Changing a Nanobody at the Surface of Ribosomal Protein bS6

The target is the small ribosomal subunit protein bS6 from Chloroflexota, a component of the ribosome's small subunit; the sequence used may be one domain of it. The binder is a nanobody, a single antibody domain of 113 residues. Residues are numbered sequentially along each chain shown, not by an antibody scheme.

Target sequence: MTINPQKRRKTMLTEYEMVTLLHPRLDEEGVEQVSQWLQERIASLGGEVTKVETWGRRKLAYPIQKHLEATYILYDFKLDGSKVAELNRAMGIHEDIVRQLVVRKQDL
Starting nanobody: DVQLQASGGGSVQAGGSLRLSCVASQNLKRFDGVGWYRQVPGSQRERVALIIFDIIRYAGSVEGRFTISRDNAKNSIYLQMNNLKPEDSAVYYCRAESYVSYWGQGTQVTVSS

Predicted starting complex, target first:
């Protein structure tokens, strides 16, 4: 396996998908506020949200933090891979985000 | 640390079907995401199908023909591939996703016209 030494390591944006499960107490306005907060947070980390899909309130196959349902929002975004841990930390302390998973779209 | 073992590849005529299996060495249920990727030599490994929680997504080129599933009791991830086309020929890799990703070794799928 040959590494291309002509490219110095610099901040590069990687493509991600993310699913967030939001607290069922949120109404549509509350869901939009969390979604906007997340988009602004990604932007503040130097990233770019390219797609947002709201799937709405859904029953969970199993309880998560005692909840039997959650509101699902899916995101496509670009972000420096070194910032993913910070994004996950910010979401982890947010009261209205019950769970999330960030997945790379491609792995080289 | 988990190991994934993919199998079920082989040669088939166009229009045929194959079912890929991927067995995890540990509790598959701990992974919120599972998926299948494929790679043609000289190209990037591309996503074919993904389950995140209960959401299933497919690449546009395979939607309607491929079905991903998982069976946590058997620690297994499956890909049912129907109506196969020569363009589906690739090495197929399974993936389990949490904060850390684990890959299986590939299984070759060859579709002849």
């Amino acid at each position: 396996m040959t590494i291309n030494p002509q490219k110095r390591r610099k901040t590069m944006l990687t493509e991600y998908e993310m699913v967030t499960l939001l607290h069922p107490r949120l109404d549509e306005e509350g869901v939009e506020q969390v979604s906007q907060w997340l988009q602004e947070r990604i932007a503040s980390l130097g990233g770019e949200v390219t797609k947002v899909e709201t799937w709405g309130r859904r029953k969970l196959a199993y309880p998560i933090q005692k909840h039997l349902e959650a509101t699902y929002i899916l995101y496509d975004f670009k972000l420096d891979g070194s910032k993913v841990a910070e994004l996950n930390r910010a979401m982890g302390i947010h009261e209205d985000i019950v769970r999330q998973l960030v997945v790379r779209k491609q792995d080289l | 640390d988990v190991q994934l073992q993919a199998s079920g590849g082989g040669s088939v005529q166009a229009g045929g079907s194959l079912r890929l299996s991927c067995v995890a060495s540990q509790n598959l249920k701990r992974f919120d995401g599972v998926g299948w990727y494929r790679q043609v030599p000289g190209s990037q490994r591309e996503r074919v199908a993904l389950i995140i929680f209960d959401i299933i997504r497919y690449a546009g080129s395979v939607e309607g023909r491929f079905t991903i599933s998982r069976d946590n009791a058997k620690n297994s991830i499956y890909l049912q591939m129907n109506n196969l086309k020569p363009e589906d020929s690739a090495v197929y890799y399974c993936r389990a996703e949490s904060y850390v990703s684990y890959w299986g070794q590939g299984t070759q799928v060859t579709v002849s016209s």

The nanobody sits against strands of the target and the loops beside them. In the starting model, the second binding loop (CDR2) does much of the work. Its Ile52, Phe53 and Ile55 lie on a greasy patch that includes the target's Val19, Leu21, Trp55, Leu74, Leu101 and Val103. Charged residues surround this patch. Binder Asp54 pairs with target Arg58 and hydrogen-bonds to Tyr72, binder Arg57 pairs with target Glu17 and Glu53, binder Asp32 in CDR1 pairs with target Arg99, and framework Arg47 also pairs with Glu17. Framework Gln44 hydrogen-bonds to target Gln106 and touches Leu108.

Structures and outcomes alike are computed; no effect described here has been tested in the laboratory. Each step alters the reference, meaning the most favorable design so far, and a changed design replaces it only if the calculation favors it.

1. The change is R57Q, in CDR2. Predicted affinity is much lower, and the reference stays as it was. In the reference, Arg57 forms salt bridges with target Glu17 and Glu53 and rests against Glu17 and Leu74, although target Lys51, also positive, is close by. Glutamine is polar but uncharged, so it cannot form those salt bridges, which probably accounts for much of the loss. The variant has no reliable modelled placement, so its new contacts cannot be read.

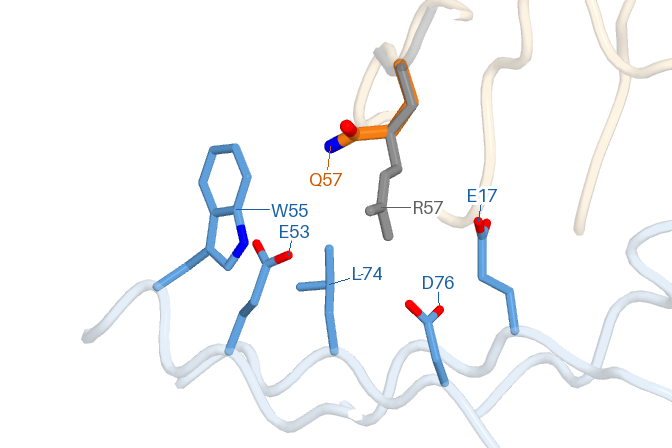
R57Q laid onto the earlier design's pose, with the old side chain gray, the new one orange and target residues Glu17, Glu53, Trp55, Leu74 and Asp76 blue. The close-ups each come from a single predicted structure, whose polar contacts are dashed; the description keeps to bonds found in a majority of the models.

2. Three changes are made together: I55L and R57H in CDR2, and Y99D in CDR3. The set is disfavored by the calculation, and the reference is kept. Ile55 had been in contact with target Val19, Trp55, Tyr72 and Leu74, and Arg57 had paired with Glu17 and Glu53, while Tyr99 had no steady partner. Histidine is a less dependable positive charge than arginine, which may contribute. The variant's pose is uncertain, however, and the three effects cannot be separated.

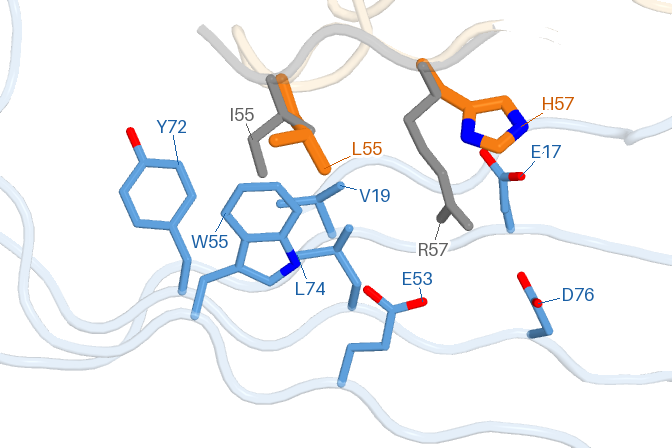
I55L and R57H laid onto the earlier design's pose, with target residues Glu17, Val19, Glu53, Trp55, Tyr72, Leu74 and Asp76.

3. D32I in CDR1 is combined with D54E and I55L in CDR2. Together they are predicted to weaken binding greatly, so the reference is unchanged. Asp32 had paired with target Arg99, and Asp54 with target Arg58 while hydrogen-bonding to Tyr72. Isoleucine carries no charge and cannot pair with Arg99, a likely part of the cost. Glutamate keeps the charge on a longer side chain, but without a trustworthy pose its share, like that of I55L, stays unknown.

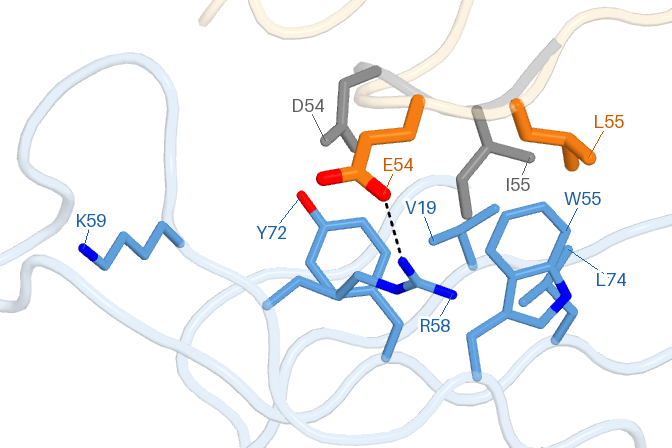
I55L and D54E beside target residues Val19, Trp55, Arg58, Lys59, Tyr72 and Leu74.

4. The change is S98G, in CDR3. Predicted affinity is higher, and the glycine design becomes the new reference. Ser98 made only marginal contact with target Leu101, and Gly98 does the same. The one other difference is that binder Arg57 no longer lies close to the like-charged target Lys51. That may ease a small repulsion, but the contacts offer no full explanation.

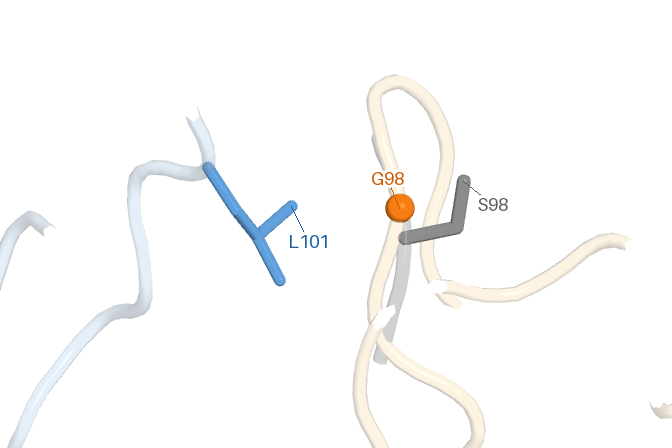
S98G beside target residue Leu101.

5. The change is F53M, in CDR2. It is predicted to weaken binding, and the reference carries on with phenylalanine. Phe53 touches target Val19, Leu21, Ile64, Arg99 and Leu101. Met53 keeps Val19, Leu21 and Arg99, but exchanges Ile64 and Leu101 for a contact with Gln100. Methionine is greasy but has no aromatic ring, and the loss of that flat, broad surface is a plausible reason for the result.

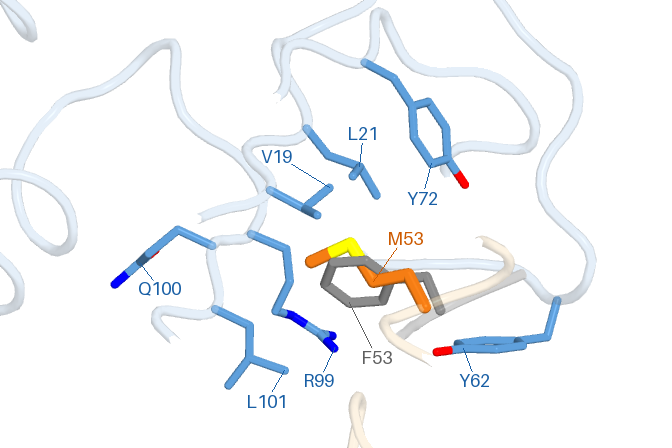
F53M beside target residues Val19, Leu21, Tyr62, Tyr72, Arg99, Gln100 and Leu101.

6. I55V in CDR2 is made together with Y99S and S101P in CDR3. The combination is strongly favored by the calculation and becomes the new reference. Val55 holds all four of the contacts Ile55 had, with target Val19, Trp55, Tyr72 and Leu74. Ser99 gives up a contact Tyr99 had made with target Asn88, and position 101 has no steady partner before or after. Elsewhere, binder Gln44 now touches Gln106 and Phe53 touches Gln100, while Arg47 comes near the like-charged Lys105. These contacts do not show which change matters, so none earns the credit here.

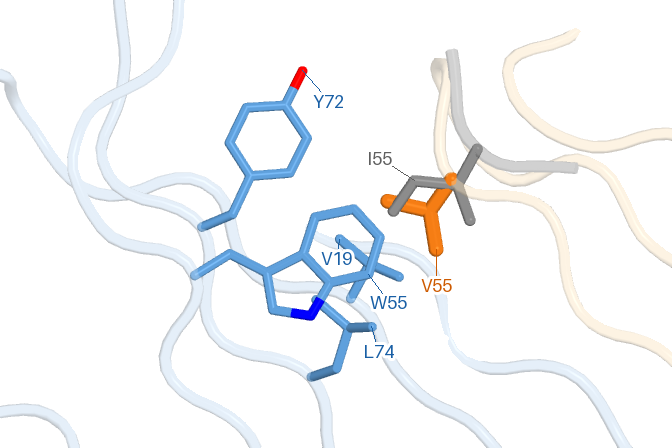
I55V beside target residues Val19, Trp55, Tyr72 and Leu74.

7. D32N and G33L, both in CDR1, are joined by L50V at the edge of CDR2. Predicted affinity is much lower, and the reference is retained. Asp32 now hydrogen-bonds to target Tyr62 as well as pairing with Arg99; Gly33 just grazes Leu101, and Leu50 touches Val103. Asparagine resembles aspartate in size but lacks its charge, so the salt bridge to Arg99 cannot form. That may be one cause among several, since the variant's placement is unreliable and the changes are not isolated.

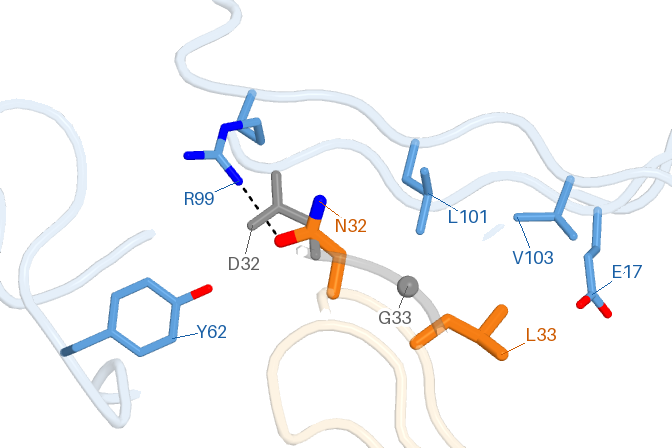
D32N and G33L beside target residues Glu17, Tyr62, Arg99, Leu101 and Val103.

8. L50N, F53R and R57K are introduced together. As a set they are predicted to weaken binding greatly, and the reference remains in place. Leu50 had touched target Val103, Phe53 had covered Val19, Leu21, Arg99 and Gln100, and Arg57 had paired with Glu17 and Asp76. F53R puts a positive charge where an aromatic ring had met greasy residues and the positive Arg99, an unpromising exchange. Lysine at 57 keeps the charge, yet its own effect is hidden within the set, and the pose is too uncertain to help.

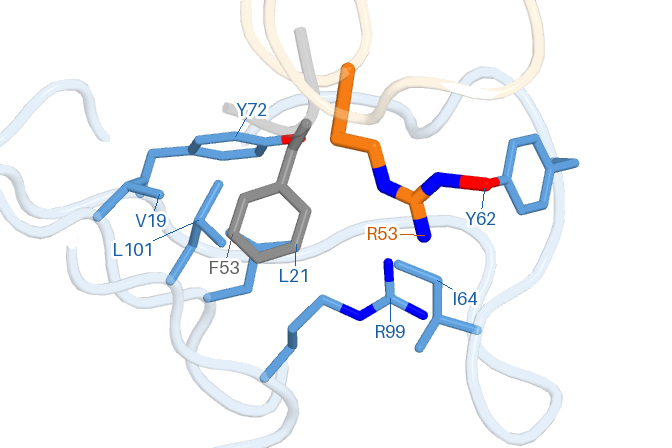
F53R beside target residues Val19, Leu21, Tyr62, Ile64, Tyr72, Arg99 and Leu101.

9. The change is V55I, which restores the original residue at this CDR2 position. It is strongly disfavored by the calculation, so the reference keeps valine. Ile55 still reaches target Val19, Trp55 and Tyr72 but loses Leu74. Binder Arg47 also moves away from like-charged Lys105, which by itself should not hurt. Isoleucine is slightly larger than valine, and the extra bulk may fit less well here. Because this change is made alone, it shows that Val55 matters to the gain in step 6, though Y99S and S101P remain untested singly.

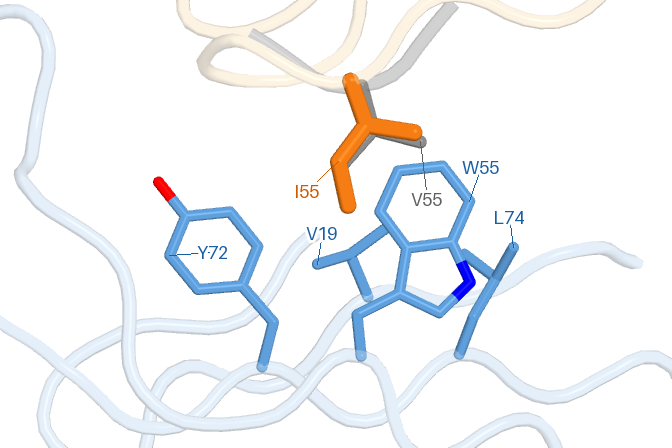
V55I beside target residues Val19, Trp55, Tyr72 and Leu74.

10. The change is I52W, in CDR2. Predicted affinity falls sharply, and the reference stands. Trp52 keeps the contacts of Ile52 with target Val19, Leu101 and Val103 and adds Glu17, but the whole pose shifts. Binder Asp54 gains Ala61 and Tyr62, and Arg95 gains a hydrogen bond to the backbone of Arg104. In exchange, Tyr37 loses its own hydrogen bond to that backbone, and Gln44 loses Gln106 and Leu108. The likeliest reading is that tryptophan is too big for this spot and displaces its neighbors.

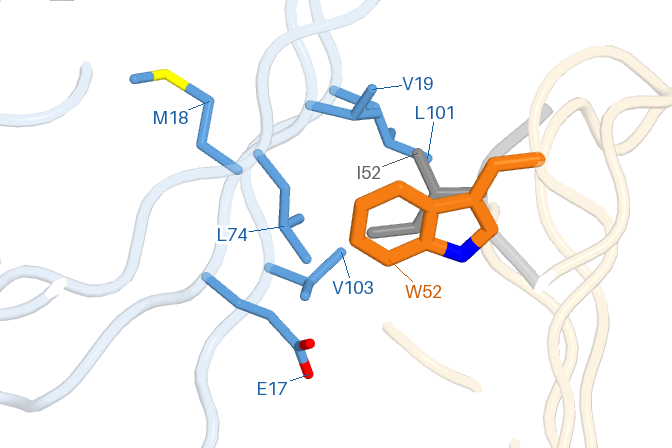
I52W beside target residues Glu17, Met18, Val19, Leu74, Leu101 and Val103.

11. The change is L50H, at the edge of CDR2. The calculation sees no real difference, and the reference is not replaced. Leu50 had a single contact, with target Val103. His50 keeps it and adds both contact and a hydrogen bond with Glu17. A polar side chain is evidently tolerated in the model, but the extra bond brings no predicted benefit, perhaps because burying polar groups has a cost of its own.

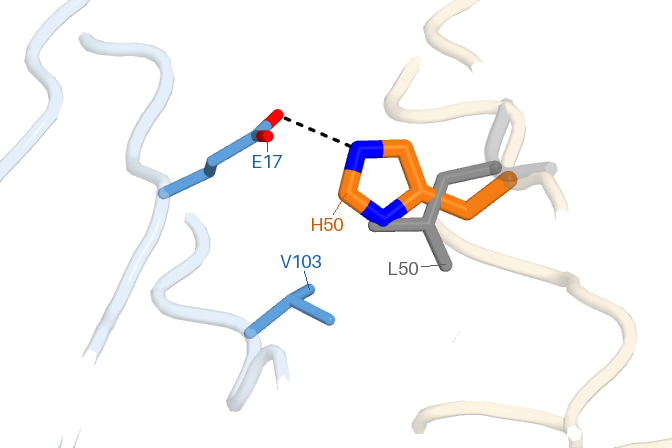
L50H beside target residues Glu17 and Val103.

12. The change is F53L, in CDR2. It is predicted to weaken binding by a large margin, and phenylalanine stays in the reference. Leu53 still meets target Val19, Leu21 and Arg99 but drops Gln100, and binder Gln44 loses its contact with Gln106. Leucine, like the methionine of step 5, is greasy but not aromatic, so the missing ring is again the probable reason.

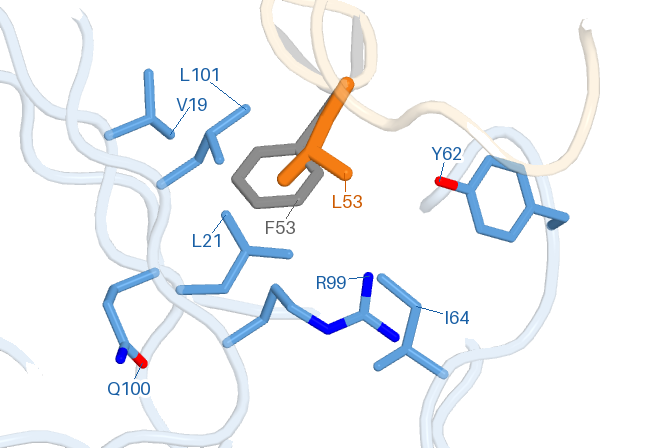
F53L beside target residues Val19, Leu21, Tyr62, Ile64, Arg99, Gln100 and Leu101.

13. I52Y and F53L in CDR2 are combined with R95K at the start of CDR3. The calculation strongly disfavors the trio, and the reference is untouched. Ile52 had touched target Val19, Leu101 and Val103, and Arg95 had formed a salt bridge with Asp107. F53L was already costly alone in step 12, so it probably contributes here. What tyrosine at 52 or lysine at 95 adds cannot be told, as the model does not settle on a dependable pose.

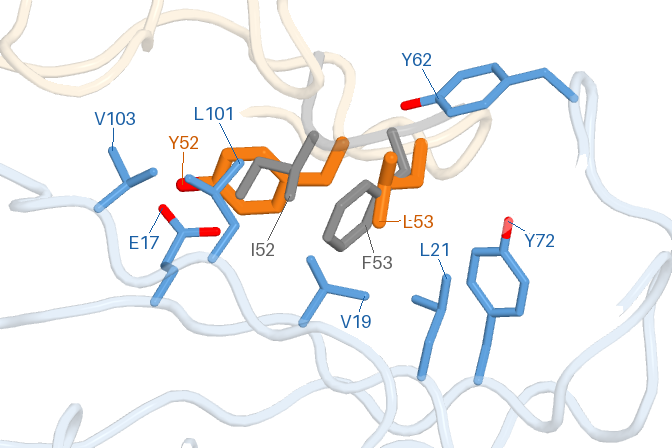
F53L and I52Y beside target residues Glu17, Val19, Leu21, Tyr62, Tyr72, Leu101 and Val103.

14. The change is L50G. It is predicted to strengthen binding, and the design with glycine becomes the reference. Gly50 gives up the contact of Leu50 with target Val103 and has no steady partner of its own. Its neighbors take over: binder Arg47 now touches Val103, and Ile52 touches Glu17. Lys105 is now near binder Arg57 instead of Arg47, so one like-charge approach replaces another. Removing a side chain may have given the neighboring residues room to settle.

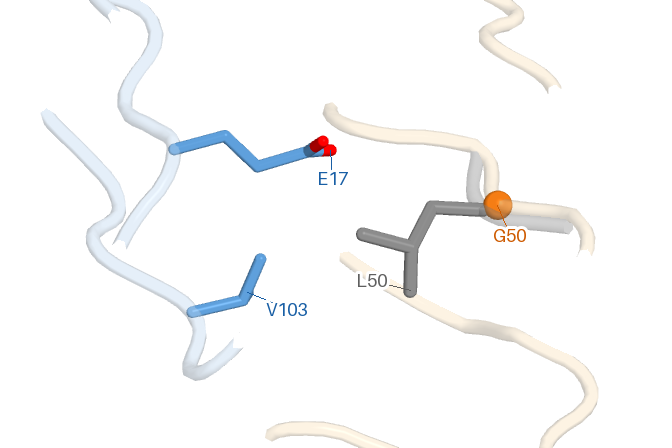
L50G beside target residues Glu17 and Val103.

15. The change is R57Y, in CDR2. Predicted affinity is far lower, and the reference keeps arginine. Arg57 now pairs with target Asp76 while lying near like-charged Lys105. Tyrosine would remove that repulsion, but it also lacks the positive charge needed for the salt bridge, and this loss seems to weigh more, as with the glutamine of step 1. The pose of the variant is not reliable enough to describe.

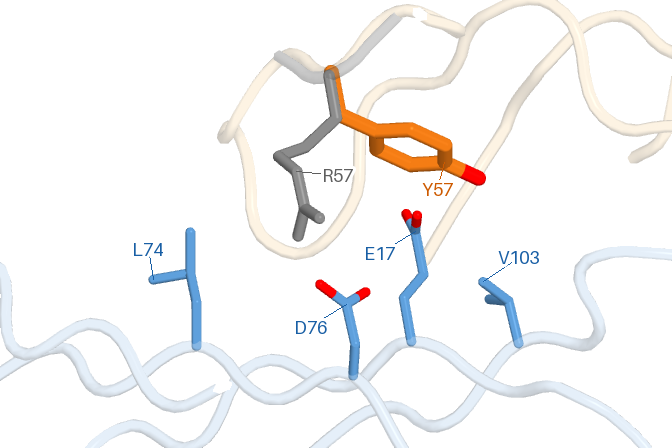
R57Y laid onto the earlier design's pose, with target residues Glu17, Leu74, Asp76 and Val103.

16. The change is D54Q, in CDR2. The calculation disfavors it, and the reference holds. Asp54 forms a salt bridge with target Arg58 and both touches and hydrogen-bonds to Tyr72. Gln54 keeps the hydrogen bond to Tyr72, adds one to the backbone of Lys59 and touches Ala61. Binder Arg47 and Arg57 also gain contact with Glu17. Even so, glutamine is neutral and cannot pair with Arg58, and the new contacts apparently do not compensate.

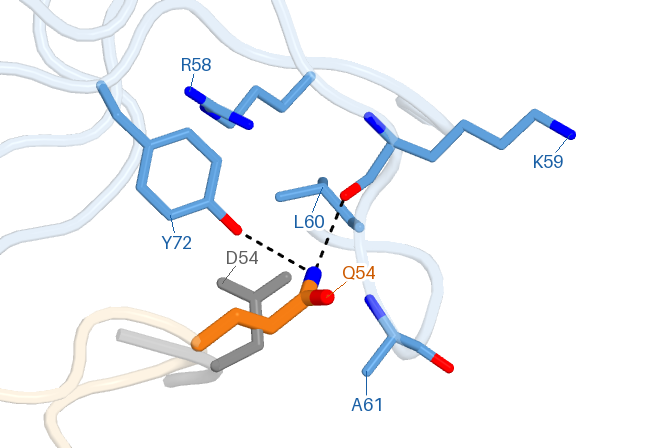
D54Q beside target residues Arg58, Lys59, Leu60, Ala61 and Tyr72.

17. The change is R95Q, at the start of CDR3. Predicted affinity is essentially unchanged, and the reference is not replaced. Arg95 forms a salt bridge with target Asp107, whereas Gln95 has no steady partner, and binder Ile52 loses its contact with Glu17. Losing a salt bridge at so little cost suggests that this one contributes little, perhaps because water already satisfies both charges.

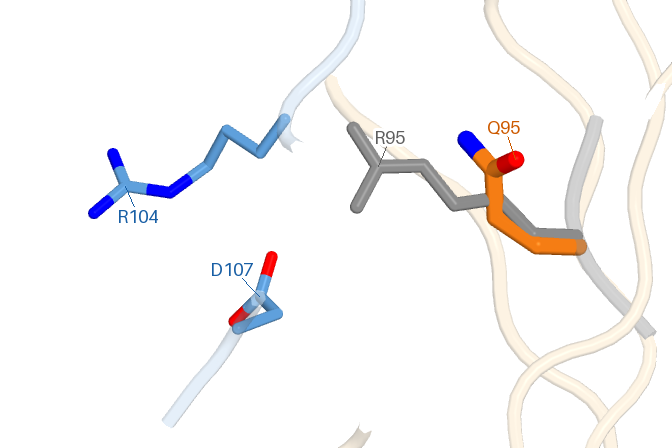
R95Q beside target residues Arg104 and Asp107.

18. D32Y in CDR1 is combined with I52L and F53D in CDR2. The three together are predicted to weaken binding greatly, leaving the reference as it was. Asp32 had paired with target Arg99 and hydrogen-bonded to Tyr62, Ile52 had touched Glu17, Val19, Leu101 and Val103, and Phe53 had covered Val19, Leu21, Arg99 and Gln100. F53D sets a charged group against greasy Val19 and Leu21, a probable source of trouble. The shares of the other two stay open, with no dependable pose to consult.

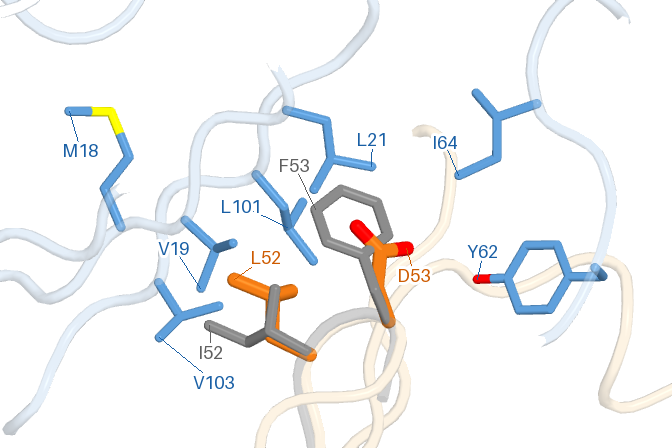
F53D and I52L laid onto the earlier design's pose, with target residues Met18, Val19, Leu21, Tyr62, Ile64, Leu101 and Val103.

19. The change is D32E, in CDR1. It leaves predicted affinity about where it was, and the reference is not replaced. Glu32 keeps the salt bridge with target Arg99 but loses the hydrogen bond to Tyr62. Both residues are acidic, so the retained charge probably explains why so little changes.

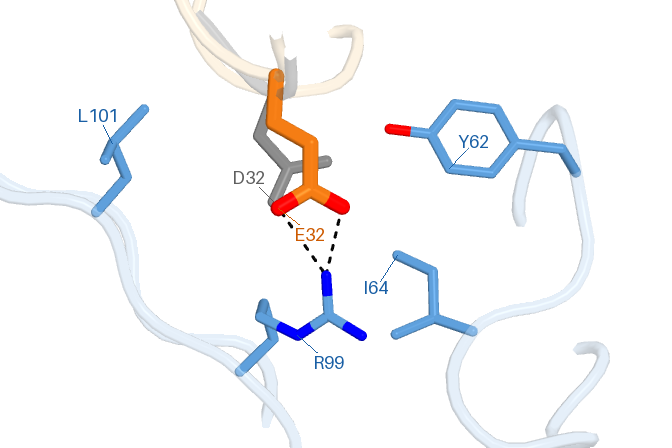
D32E beside target residues Tyr62, Ile64, Arg99 and Leu101.

The most favorable design overall is therefore the one from step 14. It carries five changes from the start: L50G, I55V, S98G, Y99S and S101P. Its predicted affinity is far higher than that of the starting nanobody, and its modelled interface is confident.

Final nanobody: DVQLQASGGGSVQAGGSLRLSCVASQNLKRFDGVGWYRQVPGSQRERVAGIIFDVIRYAGSVEGRFTISRDNAKNSIYLQMNNLKPEDSAVYYCRAEGSVPYWGQGTQVTVSS

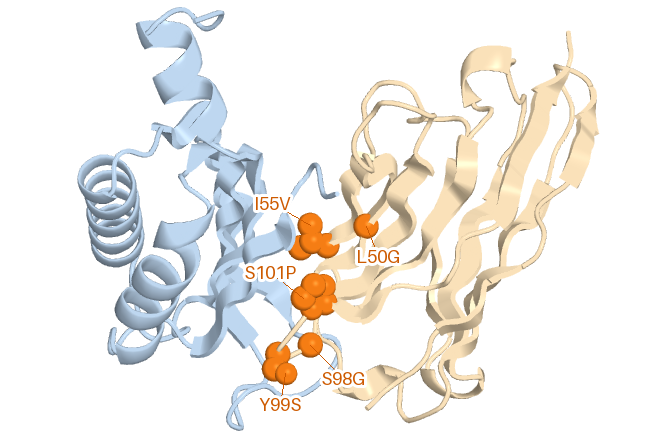
The whole final complex, with the target pale blue, the binder pale orange and the side chains that differ from the start shown as orange spheres.

What this target wants from a binder, as far as the predictions go, is a closely fitted greasy center ringed by matched charges. At the center, position 53 favors phenylalanine: methionine and leucine each lose predicted affinity alone, and arginine and aspartate appear only in sets that fail. Position 55 favors valine, with isoleucine clearly less favorable and leucine tried only in disfavored combinations. Position 52 favors isoleucine over the much larger tryptophan, while tyrosine and leucine there were never isolated.

Around the center, position 57 favors arginine, facing the acidic Glu17 and Asp76. Neutral glutamine and tyrosine are strongly disfavored, and histidine and lysine remain unresolved. Position 54 favors aspartate, opposite Arg58 and Tyr72; glutamine is worse, and glutamate is untested alone. Position 32 favors an acid facing Arg99, either aspartate or glutamate, and its uncharged replacements appear only in sets that fail.

Some positions ask for little. Glycine is favored at 50 and 98, where a side chain seems unnecessary, and position 95 accepts glutamine in place of arginine. The parts played by Ser99 and Pro101 are unknown, since they arrived together with Val55. The predictions advise against adding bulk at 52 or 55, removing the ring at 53, or giving up the charges at 54 and 57. They also caution against counting contacts: several disfavored changes gained new ones, and the glycine at 50 gave one up.